Researcher: An arginine on a target helix sits at the centre of this site, touched by both CDR1 and CDR3 of a nanobody. The target is a GIY-YIG domain-containing protein from the Parcubacteria group.

Target: MDSGIVYLLFSLKDHKTYLGSTDNLDRRMGEHNAGKTFSTKNRRPLKLVYKEIFDTILEARNRERYLKSRKGRKELRDIFISLNIGE

Starting nanobody: QVQLQESGGGSVQAGGSLRLSCVASGSTDGLDIMDWYRQAPGKQRELVAGIDSEGDKEYGDFVKGRFTISRDNAKNTVYLQMDSLKPEDTAVYYCAALLPESPHIFNLYWGHGTQVTVSS

The predicted pose of the binder on its target:
Amino acid sequence: MDSGIVYLLFSLKDHKTYLGSTDNLDRRMGEHNAGKTFSTKNRRPLKLVYKEIFDTILEARNRERYLKSRKGRKELRDIFISLNIGE
Amino acid sequence: QVQLQESGGGSVQAGGSLRLSCVASGSTDGLDIMDWYRQAPGKQRELVAGIDSEGDKEYGDFVKGRFTISRDNAKNTVYLQMDSLKPEDTAVYYCAALLPESPHIFNLYWGHGTQVTVSS
Repeated sequence: MDSGIVYLLFSLKDHKTYLGSTDNLDRRMGEHNAGKTFSTKNRRPLKLVYKEIFDTILEARNRERYLKSRKGRKELRDIFISLNIGE
Repeated sequence: QVQLQESGGGSVQAGGSLRLSCVASGSTDGLDIMDWYRQAPGKQRELVAGIDSEGDKEYGDFVKGRFTISRDNAKNTVYLQMDSLKPEDTAVYYCAALLPESPHIFNLYWGHGTQVTVSS
């Protein structure tokens, strides 16, 4: 299994975020920056502000799902606070 | 867009009590955890208390049982009952909420804050 990365992007255009996961962050950032991702193409420029590295892509997908869940939002909130997002 | 509006701040003497309220309005779909933070001049913002839609609560260590958070889900309102107030509780108290706008987008919203001043 390839390693996995959960990542958080910040849009310099709308000052909002994008939370995702990937097995190859460099390739995925290239796709975002090239406008190949529908949900971020009109929100460029994007800045990588946070990442978590996992041994497998499955673990990264599970972490992404958790952070988006009701219970995981406390952790996502704490991440946002530490990055000064929303101020 | 979500708007958070605090109320209930003011001045009290040490040992006194205040009750803060925060009402969330606008696009509140997905609203779940609501928090109180505080910030004194020259200090970093710190968590006072948080409560989710099922009533699970958390408190900052400095609270030590003096404050109680509660919630009325029907009114999208969170309350902070502050008892046994001390001068070191003097700060601006902010309401905050983290909400999804889409499957990949979450935003942290802040109210304007309400001043609490505790005099000796």

Modeller: That is target Arg73, numbering each chain sequentially rather than by an antibody scheme. Every structure and change in binding here is predicted, not measured.

Researcher: What's the predicted effect of I33P on binding?

Modeller: Positive, so this design becomes the incumbent. In CDR1, Ile33 rests against target Lys74, whereas proline only grazes target Arg73 and Arg77. Nearby contacts shift: binder Gly30 loses its hydrogen bond to Arg73, while binder Asp32 gains a salt bridge there and binder Tyr37 hydrogen-bonds to Arg77. Proline may help by reshaping the loop.

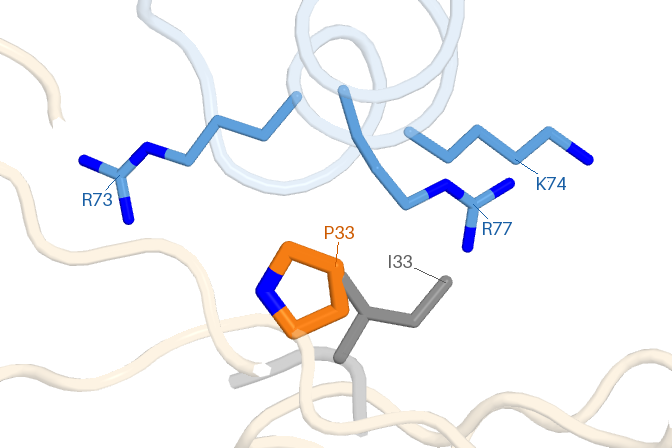
I33P beside target Arg73, Lys74 and Arg77, with the old side chain gray, the new one orange and target residues blue. The close-ups each come from a single predicted structure, whose polar contacts are dashed; the description keeps to bonds found in a majority of the models.

Researcher: Does E54D/H104Y/F106V leave binding intact?

Modeller: No, predicted binding is severely impaired. In the incumbent, CDR2's Glu54 touches target Arg70, while in CDR3 His104 hydrogen-bonds to target Leu19 and Lys68, and Phe106 nestles among target Lys68, Arg73, Leu76 and Phe80. The edited binder cannot be placed reliably, so no single edit can be blamed.

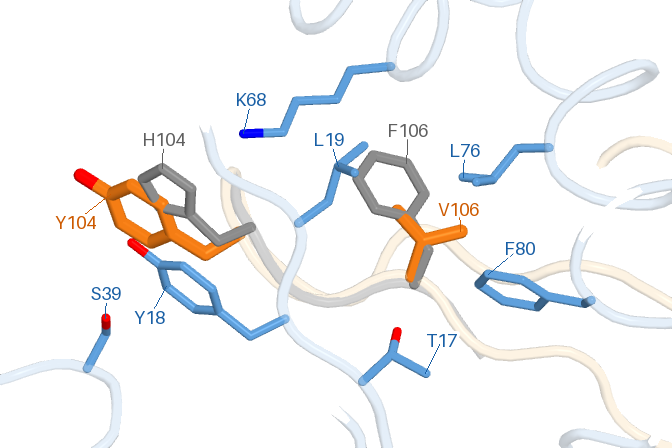
H104Y/F106V with target Tyr18, Leu19, Lys68, Leu76 and Phe80.

Researcher: Does P33V/L98Q/H104D impair binding?

Modeller: Yes, modelled binding is far worse, and the pose is too uncertain to read. Besides replacing the proline, this makes CDR3's Leu98 polar where it met target Arg73 and Phe80, and turns binder His104 into an acid. Burying such groups could be costly.

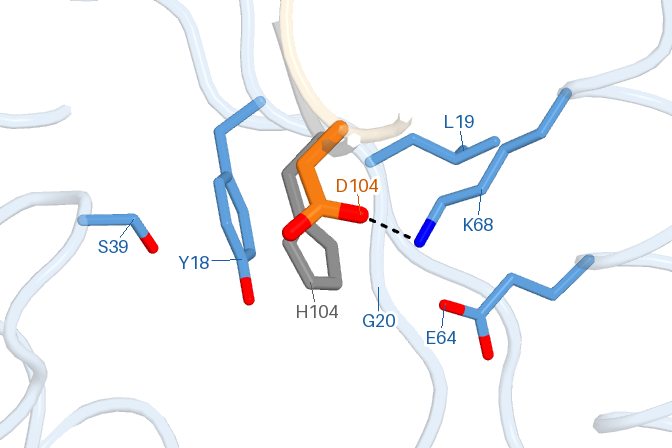
H104D with target Tyr18, Leu19, Glu64 and Lys68.

Researcher: What's the expected effect of P100I/P103E/F106Y?

Modeller: Positive, and all three CDR3 edits join the incumbent. Ile100 still touches target Arg73, Glu103 keeps the backbone hydrogen bond to target Lys68, and Tyr106 occupies phenylalanine's niche. Binder Asp32 adds a backbone hydrogen bond to Arg73. Another acid may suit this basic surface, but no edit is isolated.

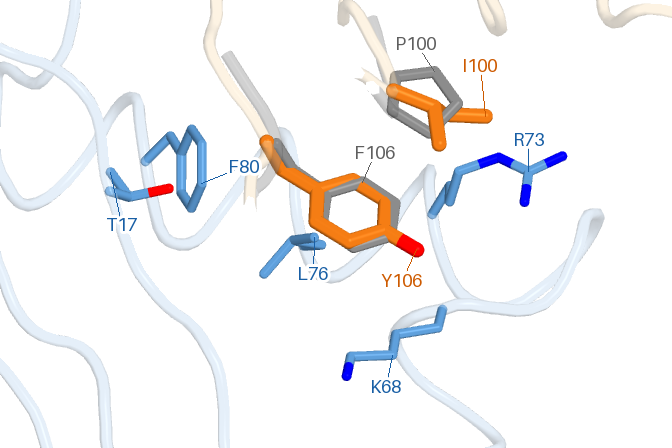
P100I/F106Y with target Thr17, Lys68, Arg73, Leu76 and Phe80.

Researcher: Is binding intact after D32G/L98F/I105T?

Modeller: No, it is predicted to fall sharply. Glycine forfeits Asp32's salt bridge and hydrogen bond to target Arg73, and binder Tyr106 loses that arginine too. Phe98 additionally reaches target Leu76 and Arg77, and CDR3's Thr105 hydrogen-bonds to target Arg43, which isoleucine merely touched. Those new contacts apparently do not compensate.

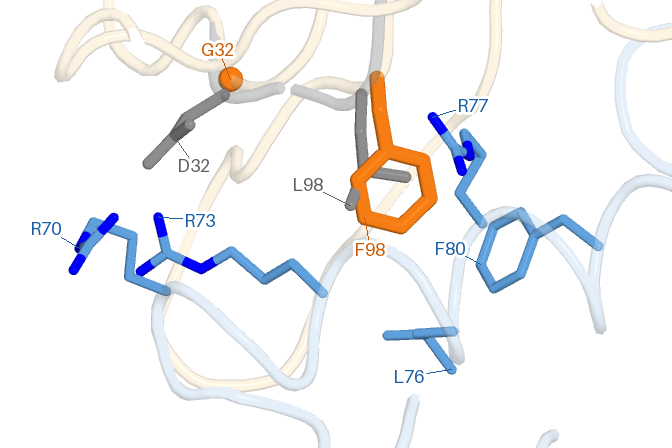
D32G/L98F with target Arg70, Arg73, Leu76, Arg77 and Phe80.

Researcher: Does L99D impair binding?

Modeller: No; predicted binding is left intact, and the incumbent stays. Neither leucine nor aspartate makes lasting contact with the target from this CDR3 position.

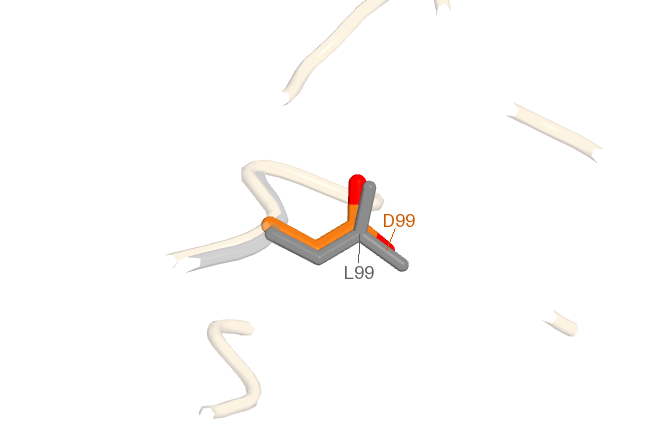
L99D, with no target residue near enough to draw.

Researcher: What's the computed effect of D52E?

Modeller: Negative. This CDR2 acid keeps its salt bridges to target Arg70 and Lys74, but now leans on the lysine instead of the arginine, and binder Asp32 loses its backbone bond to target Arg73. The extra length may nudge the loops out of place.

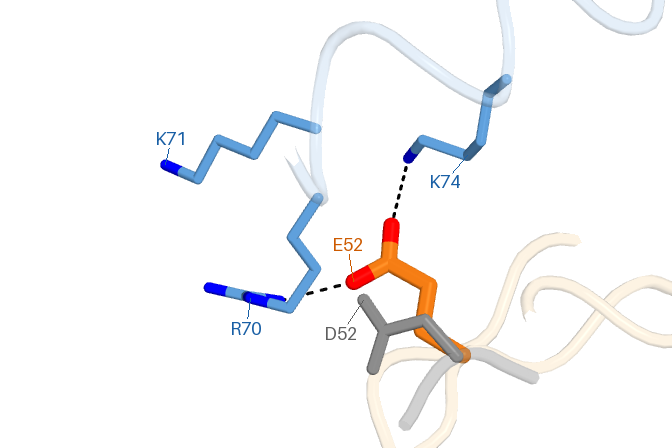
D52E with target Arg70, Lys71 and Lys74.

Researcher: Does Y106W leave binding intact?

Modeller: No, it greatly impairs predicted binding. Tryptophan keeps tyrosine's neighbours and adds backbone pairing with target Thr17, while binder Asp32's backbone bond to target Arg73 disappears. The larger ring may fit poorly, though the contacts hardly explain so large a drop.

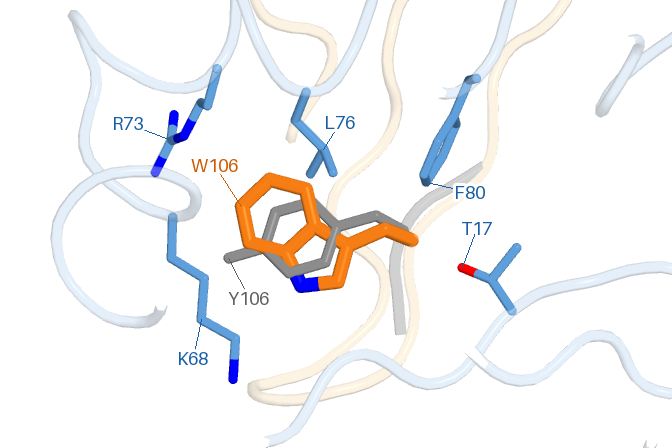
Y106W with target Thr17, Lys68, Arg73, Leu76 and Phe80.

Researcher: Is binding impaired by H104F?

Modeller: Yes, it is predicted to weaken. Phenylalanine still lies against target Tyr18 and pairs backbones with target Leu19, but loses histidine's side-chain hydrogen bonds to the Leu19 backbone and target Lys68. This spot seems to reward polar atoms that a plain hydrocarbon ring lacks.

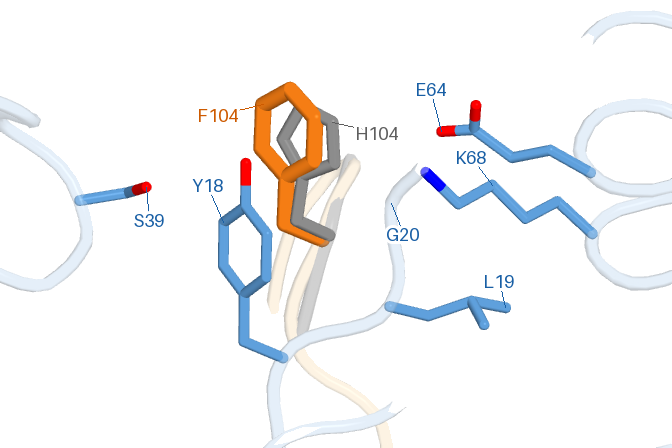
H104F with target Tyr18, Leu19, Glu64 and Lys68.

Researcher: What's the modelled effect of P33A/E54R/I105L?

Modeller: Neutral, so the incumbent stands. Ala33 gives up proline's faint contacts, Arg54 brings a like charge beside target Arg70, and Leu105 touches target Lys16 as well as Arg43. Each may be tolerated, or gains and losses may cancel.

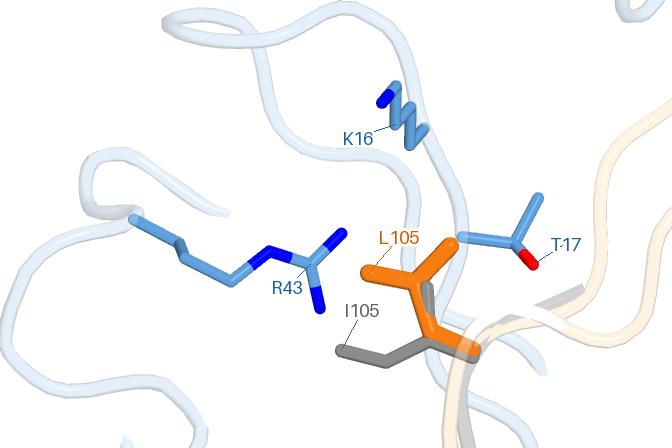
I105L with target Lys16, Thr17 and Arg43.

Researcher: Does D35E leave binding intact?

Modeller: No, computed binding is much worse. Either acid at this CDR1 position lies against target Arg77 and forms a salt bridge with it, so the contacts offer no explanation. Perhaps only the shorter one fits without strain.

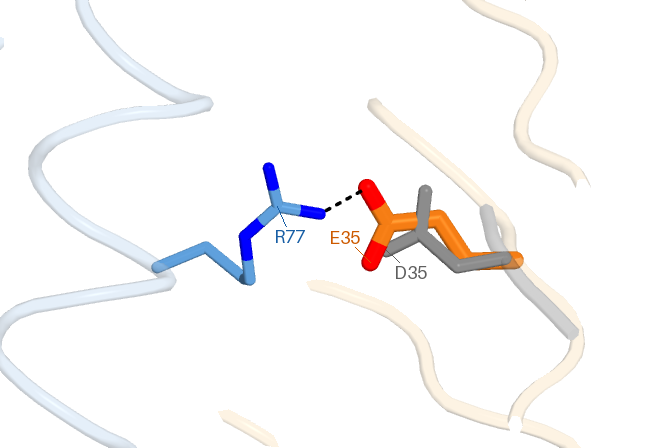
D35E with target Arg77.

Researcher: Does E58Q/Y106I/L108N impair binding?

Modeller: Yes, the predicted loss is large. In CDR2, Gln58 reduces a salt bridge with target Arg77 to a hydrogen bond. In CDR3, Ile106 gains target Leu19 but loses Lys68 and Arg73, and Asn108 lets go of target Ile81. Poorer charge pairing and hydrophobic cover could both contribute.

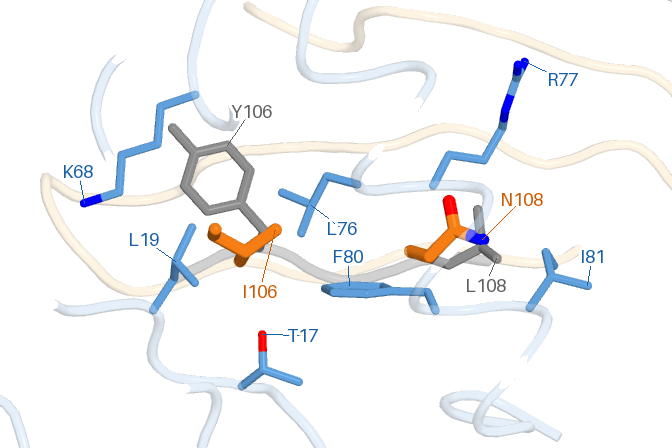
Y106I/L108N with target Leu19, Lys68, Leu76, Phe80 and Ile81.

Researcher: What's the predicted effect of P33L/H104N/Y106V?

Modeller: Strongly negative. Leu33 presses against target Lys74 and Arg77, where proline made little contact. Asn104 keeps the bonds to target Leu19 but not Lys68, and Val106 holds target Leu76 and Phe80 without reaching Lys68 or Arg73. This design alone cannot separate their effects.

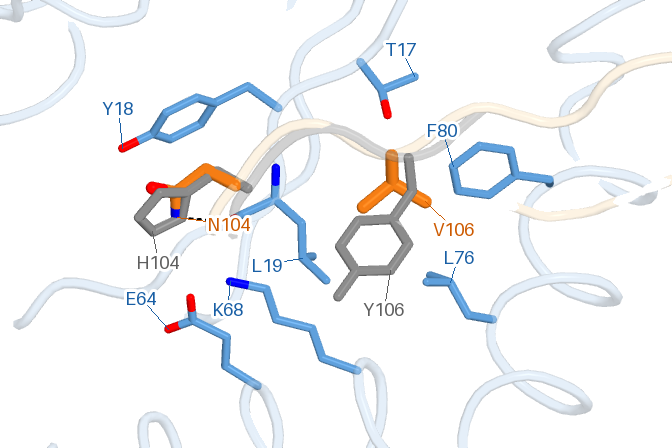
H104N/Y106V with target Tyr18, Leu19, Lys68, Leu76 and Phe80.

Researcher: Is binding intact after D56E?

Modeller: Yes, essentially untouched in the prediction, and the incumbent is kept. Both acids pair with target Arg70, so this CDR2 position seems tolerant of length.

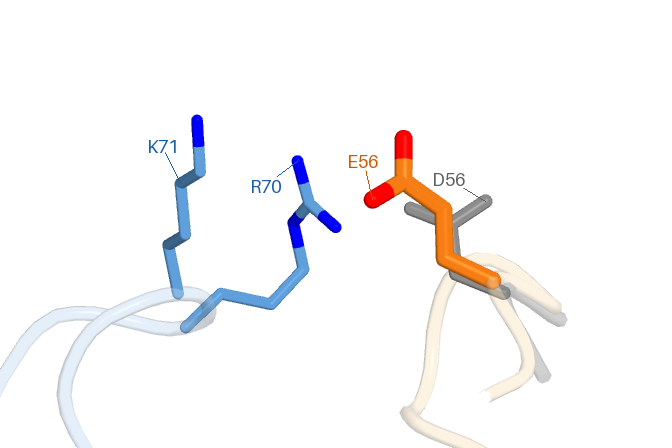
D56E with target Arg70 and Lys71.

Researcher: Does E103D/H104N/Y106V impair binding?

Modeller: No; expected binding is about the same, and the incumbent remains. Asp103 keeps the backbone bond to target Lys68, Asn104 trades Lys68 for target Glu64, and Val106 again covers less than tyrosine. The same H104N/Y106V pair fares badly alongside P33L, suggesting that Leu33 is harmful, that Asp103 compensates, or both.

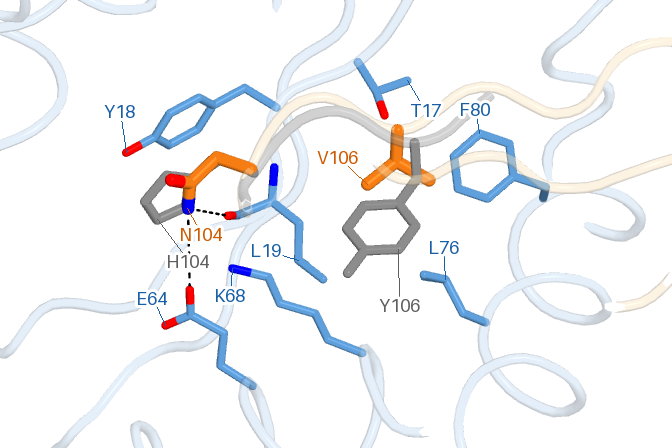
H104N/Y106V with target Leu19, Glu64, Lys68, Leu76 and Phe80.

Researcher: What's the computed effect of P33I/E58W/L99D?

Modeller: Positive, making this the incumbent. The restored Ile33 contacts target Arg73 and Lys74. Trp58 gives up glutamate's salt bridge to target Arg77 but stays against Lys74, and Asp99 has no steady partner. Since L99D alone is neutral, the gain plausibly comes from isoleucine, tryptophan or both covering the long hydrocarbon stems of those basic residues.

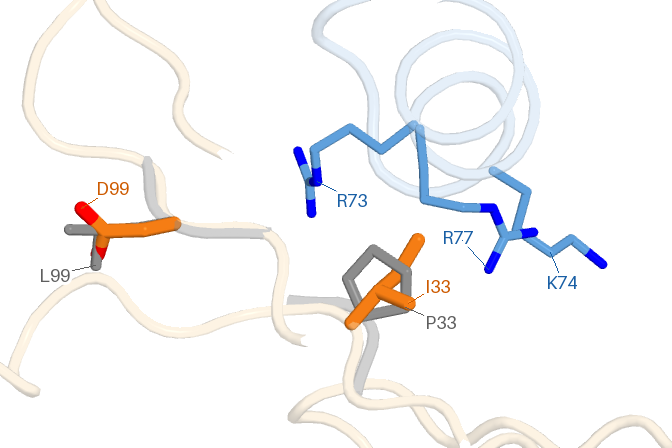
P33I/L99D with target Arg73, Lys74 and Arg77.

Researcher: Which design is best overall?

Modeller: This incumbent, which differs from the start by E58W/L99D/P100I/P103E/F106Y. It is predicted to bind far better than the starting nanobody, with a confidently modelled interface.

Final nanobody: QVQLQESGGGSVQAGGSLRLSCVASGSTDGLDIMDWYRQAPGKQRELVAGIDSEGDKWYGDFVKGRFTISRDNAKNTVYLQMDSLKPEDTAVYYCAALDIESEHIYNLYWGHGTQVTVSS

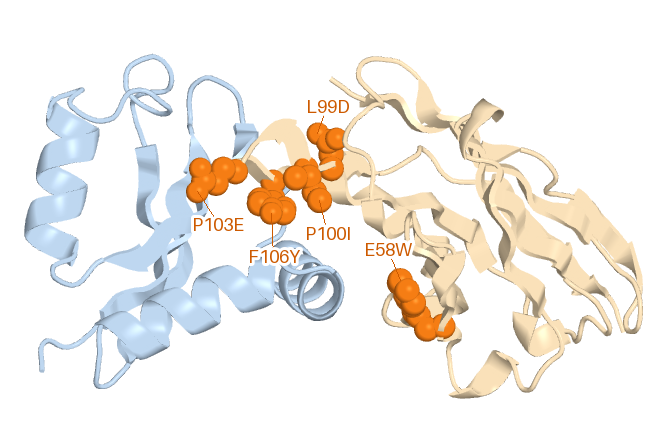
The final complex, with the target pale blue, the binder pale orange and side chains that differ from the start as orange spheres.

Researcher: What does this target want from a binder?

Modeller: The predictions favor acids facing its basic helix: binder Asp32 at target Arg73, Asp35 at target Arg77, and Asp52 and Asp56 at target Arg70. Positions 35 and 52 prefer aspartate to glutamate. Around target Lys74, the best design carries nonpolar Ile33 and Trp58, although proline beats isoleucine at 33 in the starting background.

In CDR3, they favor a hydrogen-bonding side chain such as His104 beside target Leu19, and Leu98, Tyr106 and Leu108 over the target's hydrophobic patch of Leu76, Phe80 and Ile81. Asn104 with Val106 is tolerated in only one of its settings. They disfavor phenylalanine at 104 and tryptophan at 106 and, on evidence from combined edits only, removing binder Asp32 or making positions 98 and 108 polar.